The target was the molybdate transport system regulatory protein from Bullifex porci.

Target sequence: MRLSVKLTIENEKAFFGPGTYTLLKYVEEKGSLLTAAESMGLSYSKARKMIKNYKEQTGHDAIISQAGGIGGGSARITEHAKIFMNKYDILLDRTQELIQKNFKELYEEV

Starting binder sequence: SSEEEEEEELAELLEDIPDLMDEFRARFAKVGSPEDKEKLKKKLLKQLRDLVRDYLNSNEDFDDDNADDDDDDDQ

The two are predicted to dock like this:
């Protein structure tokens, strides 16, 4: 038996959790929002809505897109998004030991 | 209001379509065979359909807040 923990950050609505984190990691790695969405099994439409929701809830863009010519456009994540993702990692890391310890005490009688 | 939300959604759709075309332009530049081009056209048409369908349904719930599976069909 294992505990899986999902952290979701909200303002008026939830806007940053494992899904958005993973999408932005793929954008950083692939340079393309479409390819990032495909890597997660998301439609392009849903990936666009995730990016827009991040901007609505934080006031900052998550990605910067560059229109391209024959070679096509590219996308990068913003410095704001990089910092936000790093803080998310730190938050999860700091809370993980305590949450897992409590899970073992409540559900594993050893 | 509802009218302002619809106008914002249309504006977003009108921005999203050119960006999607830009993404596919890069892919079309890399394929050479007619068969691969046809497969790529089908993918493009599917993503366009998804954009328009999501706009028409005004359903932008993305945070999976739950799973309102009862709203899906019985597929």

All structures and binding changes described here were computed predictions, not measurements.

## Round 1

The replacements E4A, F62V and D64A left predicted binding essentially unchanged. None of the original residues had a stable contact with the target. The binder shifted, and V62 only grazed target K46, so little was gained or lost at these positions. The starting design remained the parent.

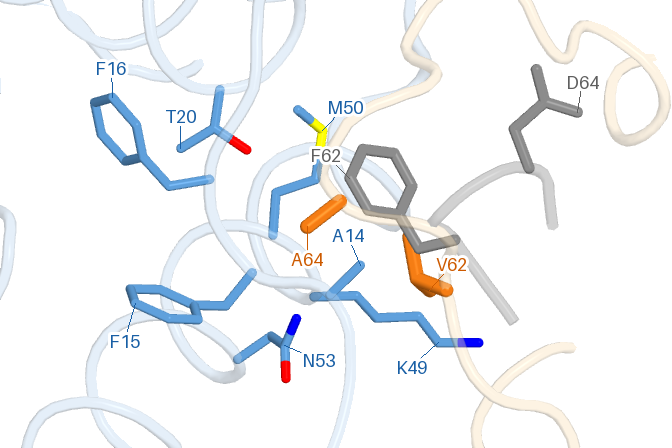
F62V and D64A with target F15, F16, K49 and M50, showing old side chains in gray, new ones in orange and target residues in blue. In every panel, a dashed line is a polar contact in that particular model; a bond that most other predictions lack is treated as absent in the text.

## Round 2

With D22N, E38A and F62V, predicted affinity stayed about the same. Binder D22 had lightly touched the target's glycine-rich loop at A67, G68, G72 and G73, and in a shifted pose N22 still brushed G68 and G73. Binder position 38 made no lasting contact, and V62 again skimmed target K46. The parent was kept.

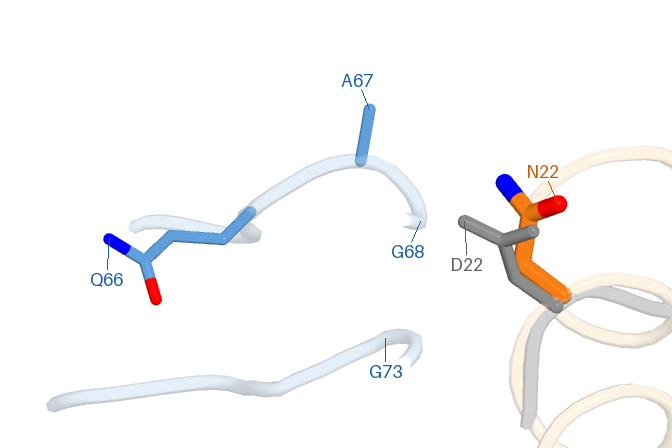
D22N with target Q66, A67, G68 and G73.

## Round 3

The combination of D22G, E23L and D50E was predicted to bind far worse, and the binder could no longer be placed reliably. In the parent, E23 had hydrogen-bonded to target S32 and the backbone of L33 and L34, while D50 rested against target S43. Leucine cannot accept those bonds, and glycine tends to destabilize a helix. Either could have contributed, as could the longer E50. All were discarded.

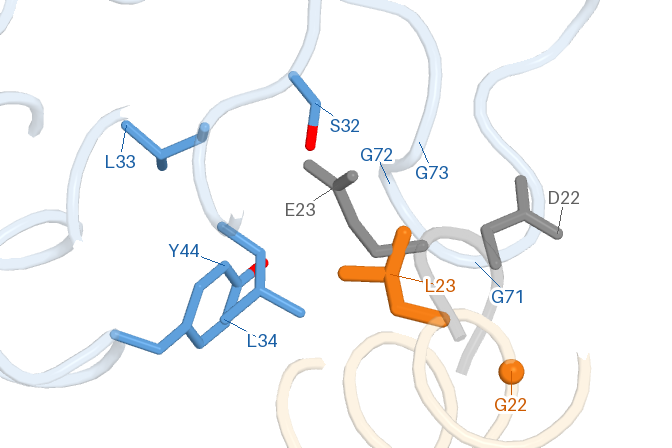
E23L and D22G with target S32, L33, L34 and G71 to G73.

## Round 4

E15D and L51V weakened the modelled interaction and were not kept. Position 15 stayed in marginal contact with target R48. On the second helix, L51 had lain against target Y44 and S45, whereas the shorter V51 reached only S45. The binder moved, and its E23 lost the hydrogen bond to the target's L33 backbone. Leucine's reach may therefore have helped to seat the helices.

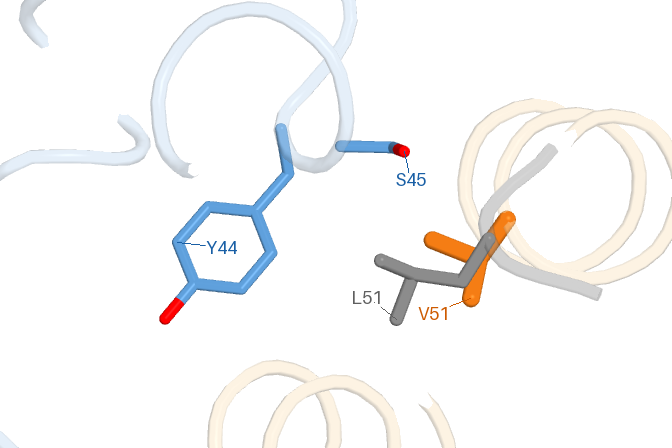
L51V with target Y44 and S45.

## Round 5

E12D together with D22N made no appreciable difference to predicted binding. Binder E12 had leaned on target K52 but also lay near the like-charged E56. In the shifted complex, D12 avoided that neighbour and added a salt bridge and a backbone hydrogen bond to K52, while N22 lost touch with the target. The effects may have offset each other, and the parent stood.

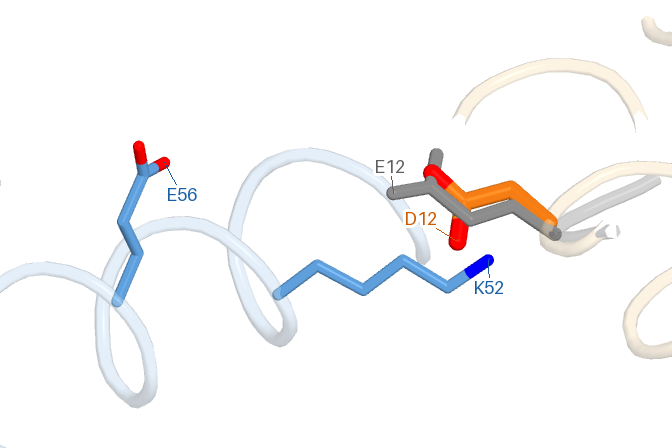
E12D with target K52 and E56.

## Round 6

The modelled interface improved with Q47E and D74Y, and this variant became the parent. Like the glutamine before it, E47 sat against target L34 and hydrogen-bonded to the backbone of Y44. Position 74, in the acidic tail, had no persistent contact as either residue. The binder repositioned, but the contacts at these sites did not explain the gain.

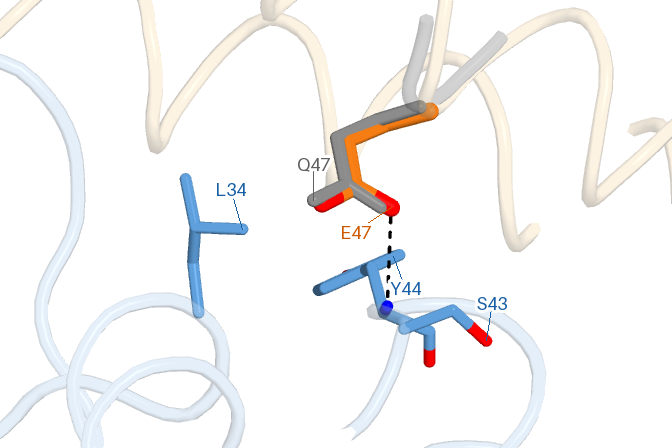
Q47E with target L34, S43 and Y44.

## Round 7

E23I and R27M sharply lowered predicted affinity, leaving no dependable model of the complex. The pair removed neighbouring polar anchors on the first helix. E23 had bonded to target S32 and the L33 and L34 backbone, and R27 had a hydrogen bond to target T35 and a salt bridge to target E38. Hydrophobic side chains could not reproduce these interactions, a likely reason for the loss. The parent was retained.

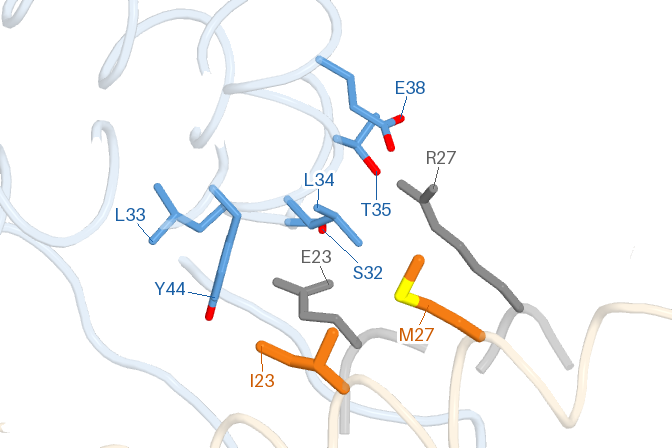
E23I and R27M with target S32, L33, L34, T35 and E38.

## Round 8

D19L and Q75V were predicted to boost binding, and both were carried forward. The terminal Q75 had been unengaged, but V75 nestled against target T8, A14, F15 and F16 and made main-chain hydrogen bonds with G17, G19 and T20. Binder D73 also gained a backbone hydrogen bond to target K6.

L19 gave up the aspartate's salt bridge to target R48 and only brushed Y44, R48 and S65, but binder E15 took over the pairing with R48. Anchoring the tail on a partly hydrophobic patch was a plausible source of the gain, although neither replacement was tested alone.

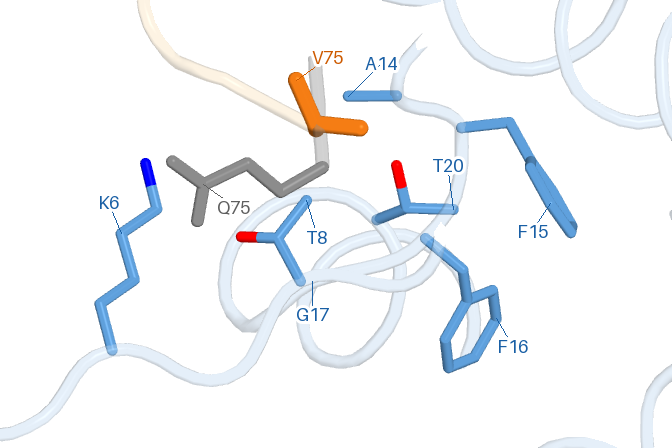
Q75V with target T8, A14, F15, F16, G17 and T20.

## Round 9

With L19I, E47K and D69K, the modelled interaction became much weaker and the binder's position uncertain. E47 had been close to target E38, so a lysine might have seemed a better match in charge. However, lysine could not accept the hydrogen bond from the target's Y44 backbone. The branching of I19 and the charge reversal at the previously unengaged position 69 could also have mattered. None was kept.

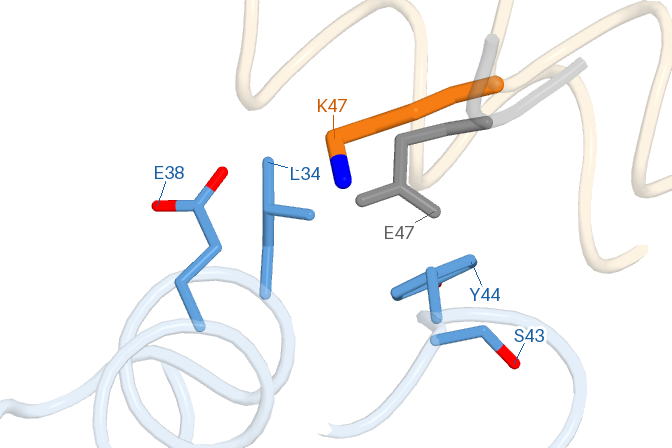
E47K with target L34, E38, S43 and Y44.

## Round 10

Predicted affinity was lower with D16S and R27M, so the parent was unchanged. D16 had formed salt bridges with target R48 and K52, whereas S16 offered only a hydrogen bond to R48. M27 lost the arginine's bonds to target T35 and E38. As the binder moved, its E9 and E12 paired with K52 and R48, apparently without making up the loss. A complex still formed in the model with M27, hinting that E23I had contributed to the collapse in round 7.

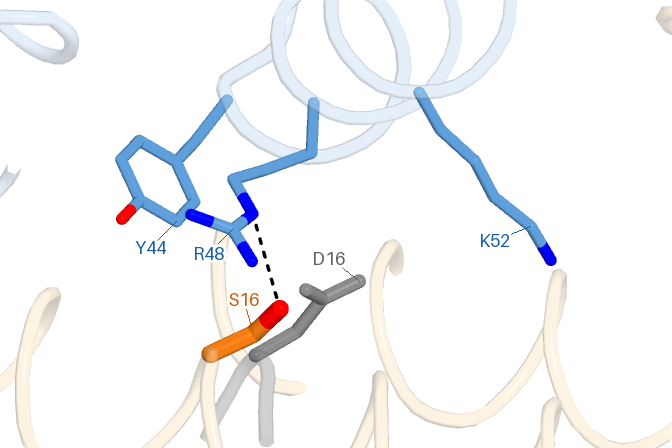
D16S with target Y44, R48 and K52.

## Round 11

The modelled interface deteriorated severely with L19Y and F24V, which were rejected. No trustworthy binding arrangement emerged. F24 had covered target L34, a hydrophobic contact that the smaller valine might not reach, and tyrosine may have been too bulky for the space near target Y44, R48 and S65. These possibilities could not be separated.

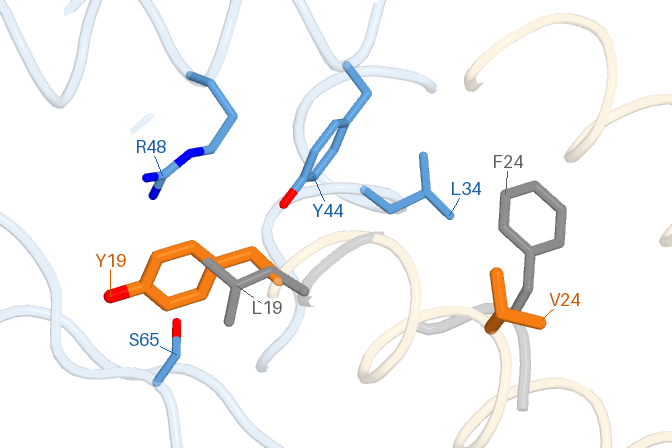
L19Y and F24V with target L34, Y44, R48 and S65.

## Round 12

D22Y and D72A were predicted to diminish binding and were dropped. Where D22 had made only glancing contact, Y22 lay along target Q66 to G69. The backbone hydrogen bond to target K6 passed from binder D73 to A72, and binder D54 lost its salt bridge with target K49. The extra contact with the glycine-rich loop seemingly did not compensate for changes elsewhere.

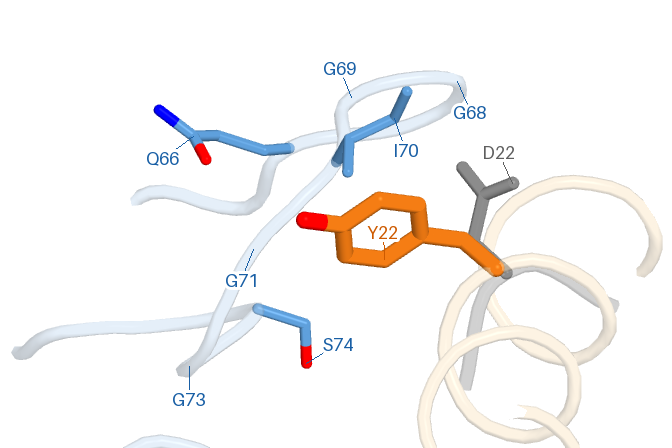
D22Y with target Q66, G68, G69 and G73.

## Round 13

The variant carrying E12D, R49Q and D73E was predicted to bind better and became the new parent. E12 had by now formed a salt bridge with target K52, and the shorter D12 kept it while adding a backbone hydrogen bond. Binder position 49 stayed out of contact, and E73 lost the aspartate's bonds to target K6. The closer engagement of K52 may have helped, but E12D had brought no net gain in round 5, so any benefit seemed to depend on the accompanying residues.

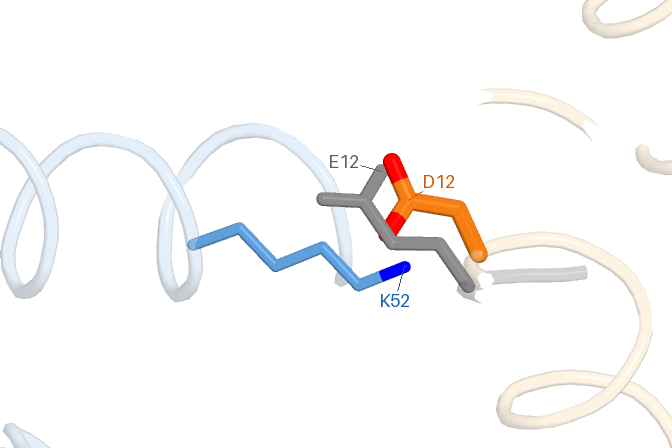
E12D with target K52.

## Round 14

L14Q, D50N and D68P made the modelled interaction weaker, and the parent was kept. Position 14 did not engage the target, N50 met target S43 as the aspartate had, and P68 just reached target G19 in a shifted pose. These contacts offered no clear explanation. Losing a helical leucine or stiffening the tail could have acted indirectly.

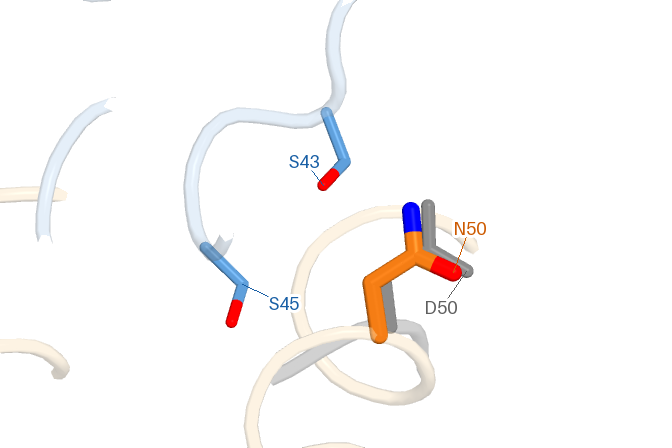
D50N with target S43 and S45.

## Round 15

S58D with D68P lowered predicted affinity and was not adopted. Neither original residue had held a contact. D58 formed a salt bridge with target K49, and P68 grazed target M40 as the binder moved. The new charge pair was not enough, and this second decline with P68 was consistent with proline restricting the tail unfavourably.

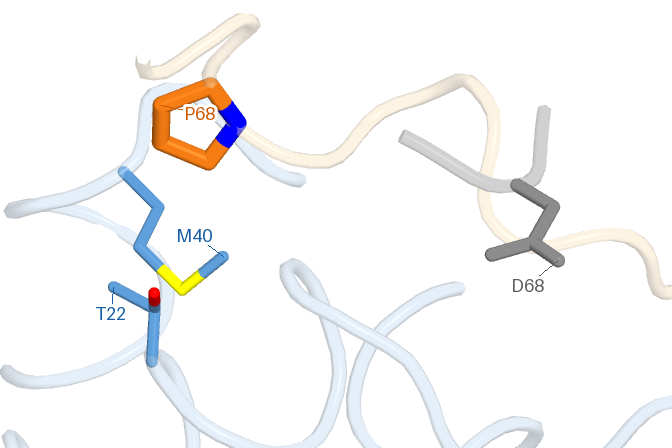
D68P with target T22 and M40, with the old binder superimposed on the new pose.

## Round 16

The replacements K39D, S58D and D61A were predicted to worsen binding and were set aside. None of these positions engaged the target before or after, and D58 did not recover its salt bridge. Elsewhere, binder D12 lost its backbone hydrogen bond to target K52 and binder A26 left target G72, suggesting an indirect effect on the first helix.

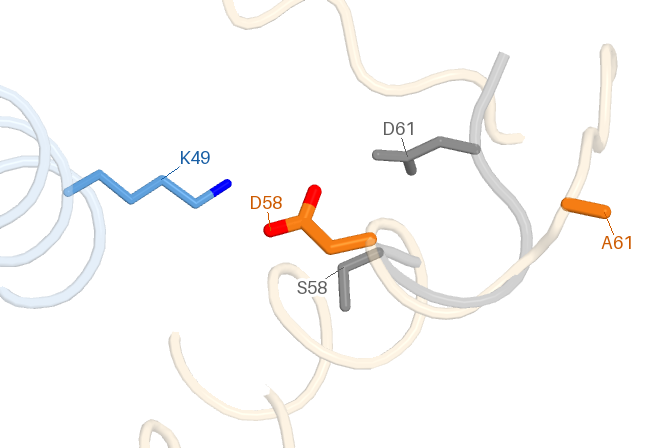
D61A and S58D with target K49, with the old binder superimposed on the new pose.

## Round 17

L19V and L20M caused a large fall in predicted affinity, and the parent stayed. M20 still lay against target Y44, but V19 met target A67 instead of brushing Y44, R48 and S65. With the binder displaced, D12 lost its packing and backbone hydrogen bond with target K52, and E15 lost its salt bridge to target R48. Conservative hydrophobic changes thus appeared able to unseat the neighbouring charged contacts.

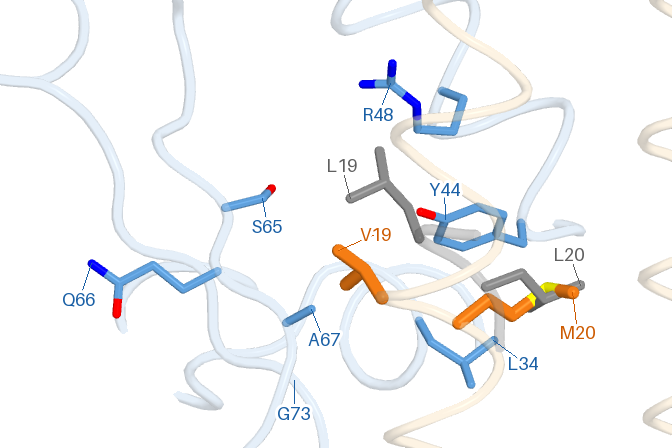
L19V and L20M with target L34, Y44, R48, S65 and A67.

## Round 18

The modelled interface deteriorated with S58D and D69G, and neither was retained. The binder shifted, but both positions remained without stable contacts, leaving the result unexplained. Every variant containing S58D had been predicted to bind worse, which raised suspicion of that replacement without isolating it.

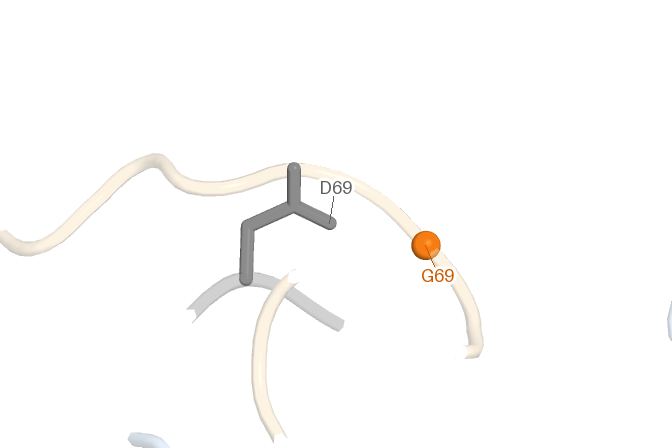
D69G, with the old binder superimposed on the new pose and no target residue close enough to be drawn.

## The resulting design

The best design came from round 13 and carried E12D, D19L, Q47E, R49Q, D73E, D74Y and Q75V. It was predicted to bind far better than the starting binder, with a confidently modelled interface.

Final binder sequence: SSEEEEEEELADLLEDIPLLMDEFRARFAKVGSPEDKEKLKKKLLKELQDLVRDYLNSNEDFDDDNADDDDDEYV

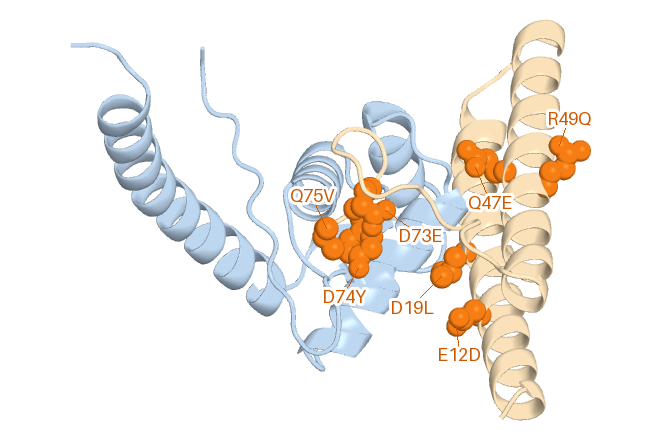
The final complex, with the target in pale blue, the binder in pale orange and side chains that differ from the start as orange spheres.

## What the predictions favored

On the binder's first helix, the predictions favored acidic residues at 12, 15 and 16, facing target R48 and K52. They also favored glutamate at 23, bonded to target S32 and the L33 and L34 backbone, and arginine at 27, bonded to target T35 and E38. Between these polar anchors, binder L20 and F24 covered target Y44 and L34.

On the second helix, the favored design had K43 paired with target E38, a hydrogen-bond acceptor at 47 for the target's Y44 backbone, and leucine at 51 against target Y44 and S45. Binder D50 and D54 met target S43, S45 and K49. Hydrophobic residues suited the end of the tail, where Y74 finally lay on target K46 and M50, and V75 on target A14 and F15 with a main-chain bond to G17.

Because replacements were always made in groups, the cautions were inferences. The predictions argued against hydrophobic residues at 23 or 27, lysine at 47, smaller side chains at 16, 24 or 51, and isoleucine, valine or tyrosine in place of L19. Variants with tyrosine at 22, aspartate at 58 or proline at 68 also fared worse in the model, even when they added contacts.